Choosing side chains for a nanobody on a helical face of a stress responsive A/B barrel domain

The target is a stress responsive A/B barrel domain from Actinomycetes, and the binder is a nanobody, a single antibody domain that makes contact mainly through three loops, CDR1 to CDR3. Residues are numbered sequentially along each chain shown, not by an antibody scheme.

Target sequence: MTQITHVVLVAWKNGHETADARVGPALRELGRSVPGIVSLVEGRSSSPEGKEDGYDYGFVITFKDASARDAYLPHPHHQVVAGMIGDHAERVLVFDV
Starting binder sequence: QVQLQESGGGLEQAGDSLRLSCAASGLTFNVKLTGWFRQAPGKEREFVAYIRTRNGRTYYTNSVKGRFTISRDNAKNTVYLQMNSLKPEDTAVYYCARIGIEETGGEIKILTYWGQGTQVTVSS

The site is largely helical. Its greasy parts are Pro25, Ala26 and Leu30 on one stretch and Pro76 and Val80 on another, with Pro74 in a loop beside them. Polar and charged groups surround these: Arg22, Glu29, His77, Gln79 and Asp87. In the starting design, binder Ile110 and Ile108 (CDR3) cover the first stretch, while Leu33 (CDR1), Tyr50 (CDR2) and Ile99 (CDR3) cover the second.

Every structure and every effect on binding described here is computed: plausible guesses from a model, with nothing measured. Each step changes the best design so far, called the current lead.

The first step makes the substitutions Lys32Arg + Ile101Val + Ile110Phe. After them, the binder is predicted to hold on to the target more tightly than the starting design does, so this becomes the current lead. Ile110 lay against target Glu29, Leu30 and His77; Phe110 keeps these and adds Val80 and Val81, though the backbone hydrogen bond to Glu29 goes. Arg32 still sits near the like-charged Arg22 but now also reaches Met84. Residue 101 touches the target only lightly either way. The larger aromatic ring probably helps, but the three changes are not separated.

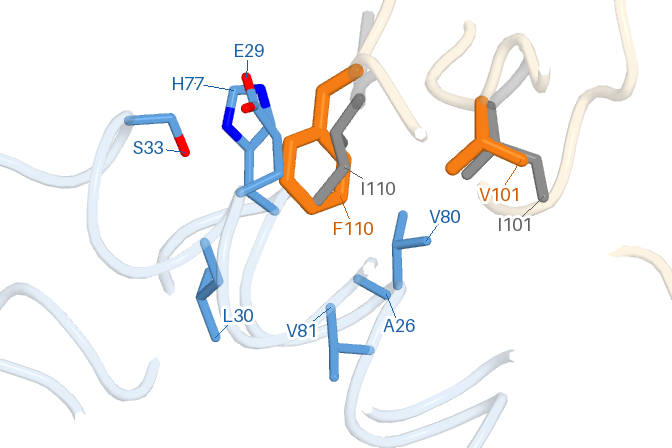
Binder substitutions Ile110Phe and Ile101Val near target Glu29, Leu30, His77, Val80 and Val81, with the old side chains gray, the new ones orange and the target's residues blue. Throughout, dashed lines are the polar contacts of just the one model drawn; the discussion ignores those that don't recur across predictions.

Next come Tyr50Phe + Ile99Met. Predicted binding to the target, given this pair, drops, and the current lead stays. The side chain of Tyr50 hydrogen-bonds to the backbone of target Pro74; Phe50 still lies against Pro76 and Gln79 but has no hydroxyl to make that bond. Met99 also keeps only a light touch on Pro76 and Val80. Either loss could contribute.

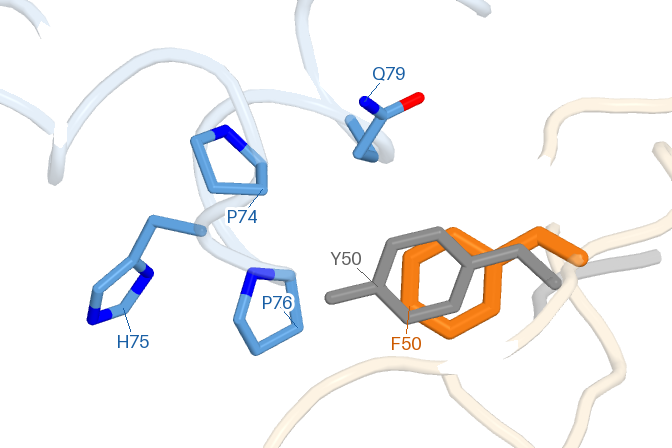
Tyr50Phe in CDR2, beside target Pro74, His75, Pro76 and Gln79.

The Leu33Phe + Arg52Ala + Tyr59Leu variant is built from the current lead. Toward the target, it is predicted to be much the weaker binder, and it is set aside. Arg52 (CDR2) had a salt bridge with target Asp87 and a hydrogen bond to the backbone of Gly83; Ala52 has no steady contact. Phe33 trades Pro76 for Gln79, and Leu59 loses Pro74. Losing a charged partner for Asp87 is a likely part of the cost.

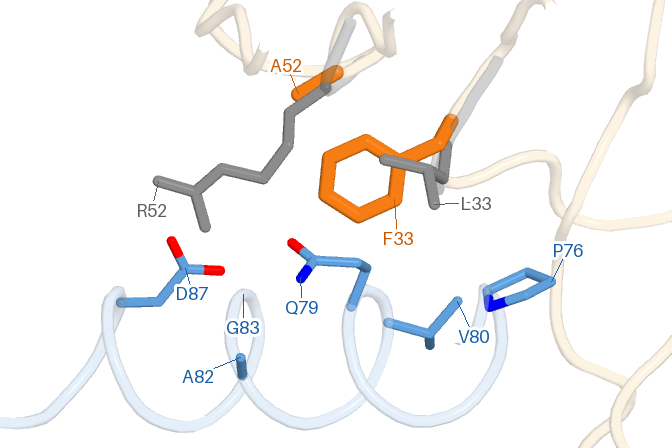
Leu33Phe and Arg52Ala, with target Pro76, Gln79, Val80, Gly83 and Asp87.

Entry type: variant. Change: Arg32Asp + Tyr50Phe + Phe110His. Verdict: predicted to be strongly destabilizing for binding, so the lead is unchanged. The model finds no placement it trusts for this variant, so new contacts cannot be compared with the old. What is at stake is Arg32 on Val80 and Met84, the Tyr50 hydrogen bond, and the broad greasy contact of Phe110. Histidine is smaller and more polar than phenylalanine, which may suit that last spot poorly.

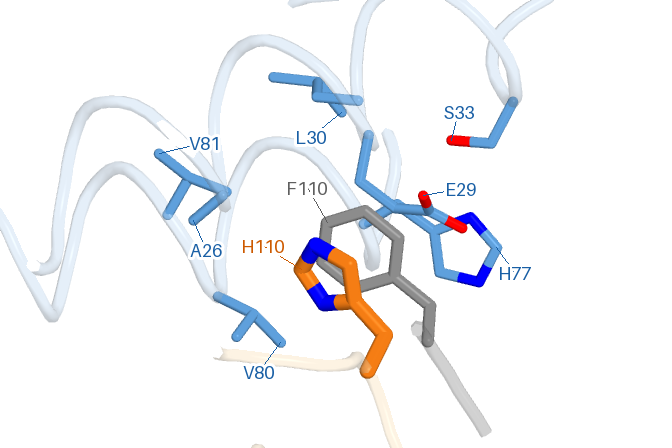
Phe110His in CDR3, near target Glu29, Leu30, His77, Val80 and Val81.

After Arg32Glu + Phe110Ile + Thr112Ile, the binder is predicted to hold on to the target far more loosely than the current lead does, and the lead stands. Ile110 keeps Glu29, His77 and Val80 but loses Leu30 and Val81, and Glu32 loses Met84. Ile112 gains contact with Pro76 and His77, apparently without making up the difference. The smaller side chain at 110 is one plausible reason.

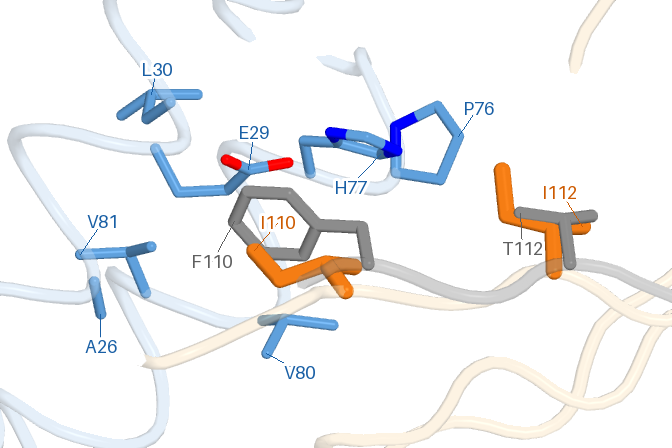
Phe110Ile and Thr112Ile, near target Glu29, Leu30, Pro76, His77, Val80 and Val81.

The following step is Ile99Phe + Glu102Arg, both in CDR3. Predicted binding to the target, given these two, rises, and the variant becomes the current lead. Ile99 rested on Pro76 and Val80; Phe99 rests on Pro76 alone. Residue 102 has no steady contact before or after. An aromatic ring against a proline is often favorable, which may be the reason here, though the contact list itself grows no longer.

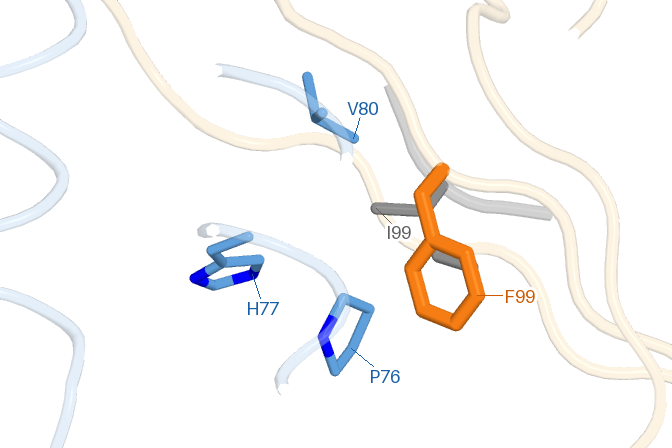
Ile99Phe in CDR3, beside target Pro76, His77 and Val80.

The Arg32Tyr + Tyr59Arg + Glu103Asp variant is built from this new lead. Toward the target, it is predicted to be the weaker binder, and it is not kept. Yet Tyr32 hydrogen-bonds to Arg22 and still covers Val80 and Met84, Arg59 lies against Gln79, and Asp103 keeps the salt bridge that Glu103 made with Arg22. Leu33 does swap Val80 for Gln79, but these contacts do not clearly explain the drop.

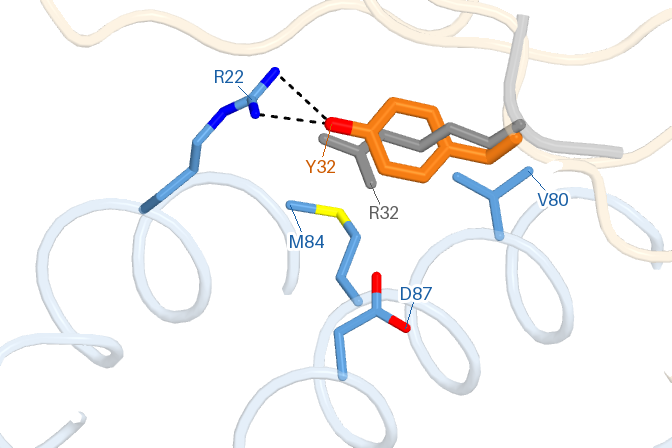
Arg32Tyr in CDR1, with target Arg22, Val80, Met84 and Asp87.

Entry type: variant. Change: Arg32Tyr + Glu107Asp + Phe110Ile. Verdict: predicted to be strongly destabilizing for binding, and the lead remains. Tyr32 makes the same contacts as in the previous step, and residue 107 has no steady contact in either form. Ile110 holds Glu29, Leu30 and His77 but gives up Val80 and Val81. A side chain too small to span both sides of the pocket would fit this result.

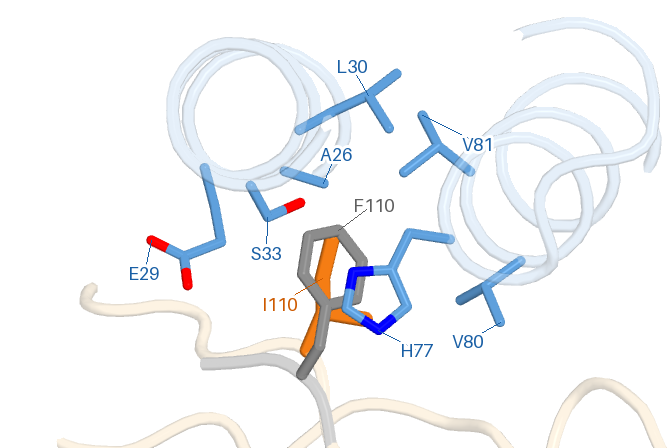
Phe110Ile in CDR3, near target Glu29, Leu30, Ser33, His77, Val80 and Val81.

After Asn30Asp + Arg52His + Arg54Ser, the binder is predicted to hold on to the target more tightly than the current lead does, and it takes over as lead. Asn30 (CDR1) had no steady contact; Asp30 forms a salt bridge with Arg22. His52 keeps a hydrogen bond to Gln79 and packs against it, while Ser54 exchanges a salt bridge with Asp87 for a hydrogen bond. The new opposite charge facing Arg22 is a reasonable explanation, though not an isolated one.

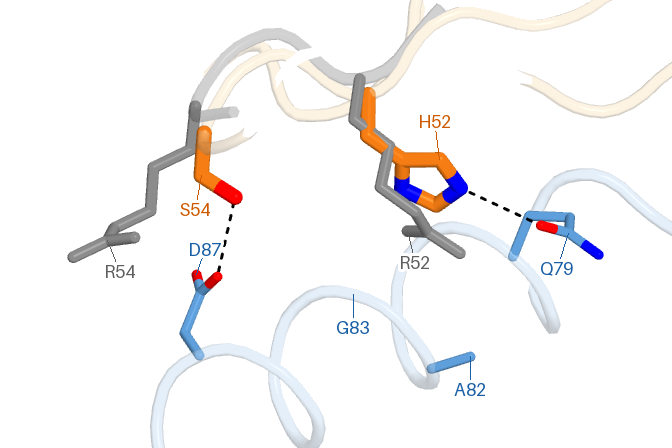
Arg52His and Arg54Ser in CDR2, near target Gln79, Gly83 and Asp87.

Now the substitutions are Asp30Tyr + Leu33Arg. Predicted binding to the target, given both, falls sharply, and the lead is kept. Tyr30 has no steady contact, so the salt bridge with Arg22 is gone. Arg33 keeps Gln79 but loses Pro76 and Val80. Placing a charge where a greasy side chain met greasy neighbors probably hurts, as may the lost salt bridge.

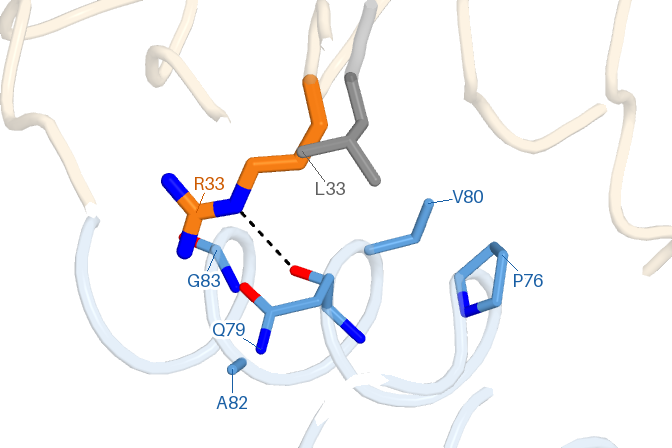
Leu33Arg in CDR1, with target Pro76, Gln79, Val80 and Gly83.

The Ser54Arg + Ile108Asn + Lys109Asn variant is built from the current lead. Toward the target, it is predicted to be much the weaker binder, and it goes no further. Arg54 regains a salt bridge with Asp87, Asn108 stays against Pro25 and Ala26 as Ile108 did, and residue 109 touches Glu29 only lightly throughout. The contacts alone do not account for the fall; polar asparagine beside Pro25 and Ala26 is one possible cause.

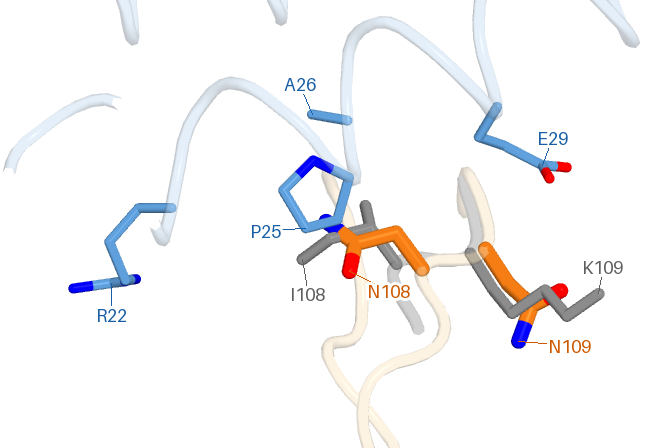
Ile108Asn and Lys109Asn in CDR3, near target Arg22, Pro25, Ala26 and Glu29.

Entry type: variant. Change: Leu33Ile + Ser54Leu + Val101Leu. Verdict: predicted to be destabilizing for binding, so the lead stays. Ile33 keeps Pro76 and Val80 but loses Gln79. Leu54 cannot hydrogen-bond to Asp87 through its side chain and only grazes it. Leu101 gains firmer contact with Val80 and Met84. A greasy group facing a charged one is a likely weakness.

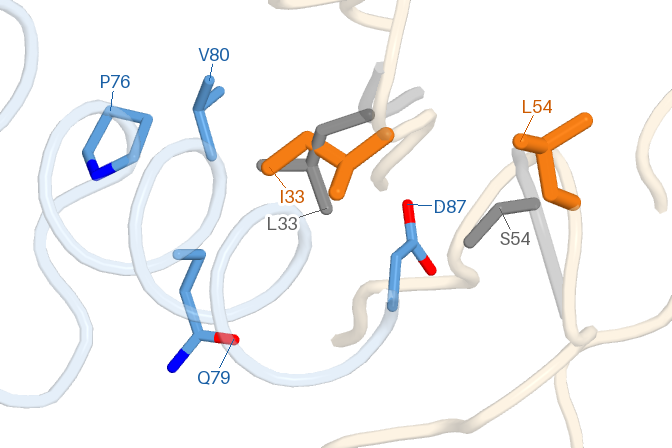
Leu33Ile and Ser54Leu, with target Pro76, Gln79, Val80 and Asp87.

After Asp30Ser + His52Asn + Phe110Ile, the binder is predicted to hold on to the target far more loosely than the current lead does, and the lead is unchanged. Ser30 loses the salt bridge with Arg22, Asn52 leaves Gln79 for a light touch on Gly83, and Ile110 retains only Glu29 and His77. Charge, polar contact and greasy surface all shrink together, so no single cause can be named.

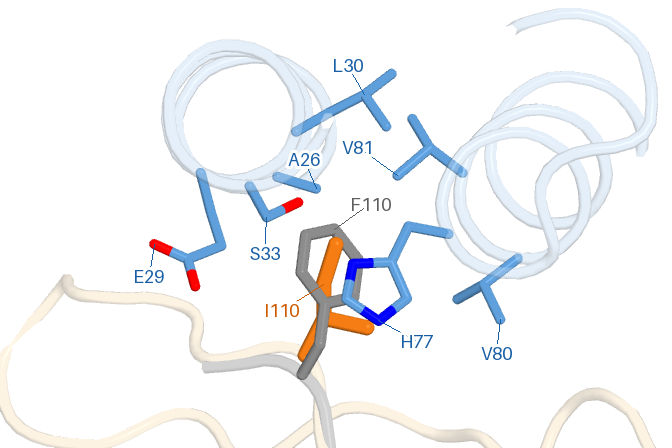
Phe110Ile in CDR3, near target Glu29, Leu30, His77, Val80 and Val81.

Another step combines Arg32Pro + Ile108Pro + Phe110Ile. Predicted binding to the target, given these, falls sharply, and the lead holds. In the lead, Arg32 covers Val80 and Met84 and forms a salt bridge with Asp87; Pro32, which has no charge, has no steady contact. Pro108 still meets Pro25 and Ala26, while Ile110 again loses Leu30, Val80 and Val81. The losses at 32 and 110 may both matter.

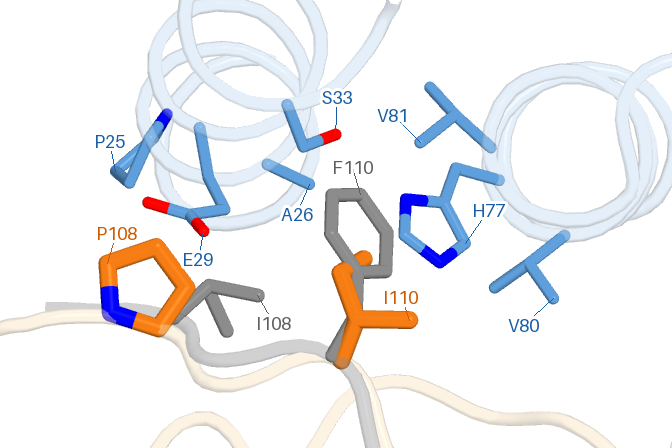
Phe110Ile and Ile108Pro, near target Pro25, Ala26, Glu29, His77, Val80 and Val81.

The Arg32Lys + Tyr50Phe + Phe110Gly variant is built from the current lead. Toward the target, it is predicted to be much the weaker binder, and it is dropped. Gly110, with no side chain to fill the space, just grazes His77. Lys32 loses Met84 and Asp87, and Phe50 packs well but lacks the hydrogen bond to Pro74. The emptied space at 110 is probably a large part of the fall.

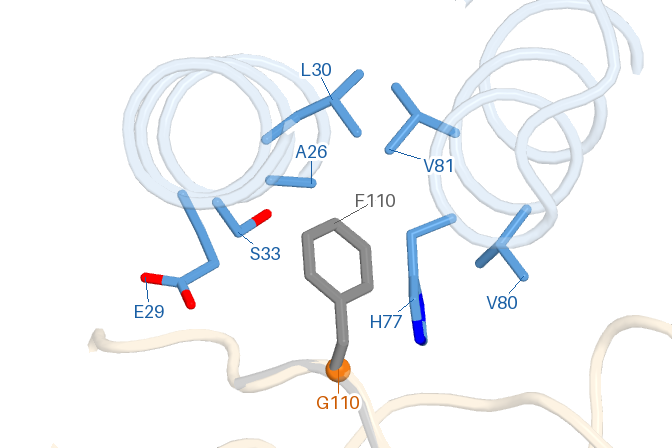
Phe110Gly in CDR3, near target Glu29, Leu30, His77, Val80 and Val81.

Entry type: variant. Change: Ile108Asp + Phe110His. Verdict: predicted to be strongly destabilizing for binding, and the lead is retained. No trustworthy placement emerges, so the new contacts cannot be read. The lead has Ile108 on Pro25 and Ala26 and Phe110 across Leu30, Val80 and Val81; a negative charge and a more polar ring are likely poor replacements there.

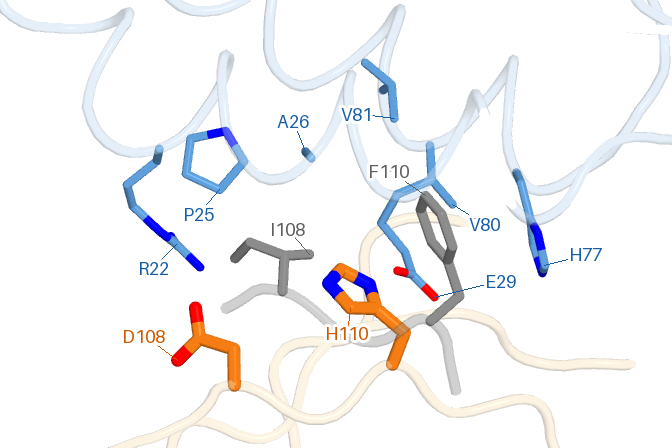
Ile108Asp and Phe110His laid onto the earlier design's pose, near target Pro25, Ala26, Glu29, His77, Val80 and Val81.

The best design overall is therefore the one made by Asn30Asp + Arg52His + Arg54Ser on top of the earlier gains. It is predicted to bind much more strongly than the starting design.

Best binder sequence: QVQLQESGGGLEQAGDSLRLSCAASGLTFDVRLTGWFRQAPGKEREFVAYIHTSNGRTYYTNSVKGRFTISRDNAKNTVYLQMNSLKPEDTAVYYCARFGVRETGGEIKFLTYWGQGTQVTVSS

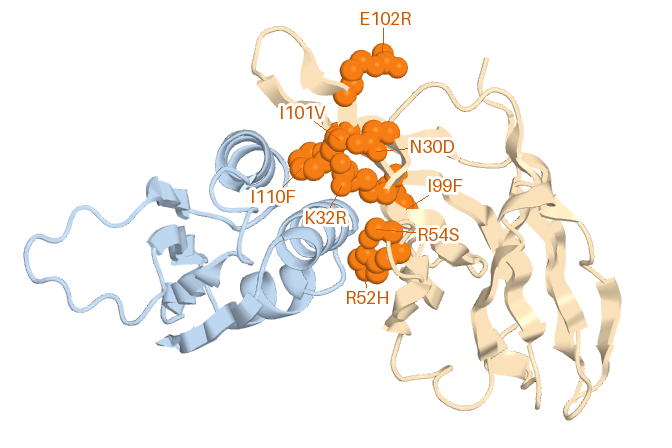
The whole complex, target pale blue and binder pale orange, with the side chains that differ from the start as orange spheres.

What does this target want from a binder? The predictions favor a large aromatic side chain at 110, set among Leu30, His77, Val80 and Val81: isoleucine, histidine and glycine all accompany large losses, though always with other changes. They favor greasy residues at 33 and 108, and phenylalanine at 99 against Pro76. At 50 they favor tyrosine, which pairs packing with a hydrogen bond to Pro74. At 32, arginine does best despite nearby Arg22; acidic residues, tyrosine, proline and lysine all appear in weaker variants. Aspartate at 30 and glutamate at 103 answer Arg22, histidine at 52 suits Gln79, and a polar serine at 54 suits Asp87. The things to avoid are shrinking residue 110, putting charge at 33 or 108, and facing Asp87 with a greasy side chain. Since most substitutions came in groups, these are leanings, not proven rules.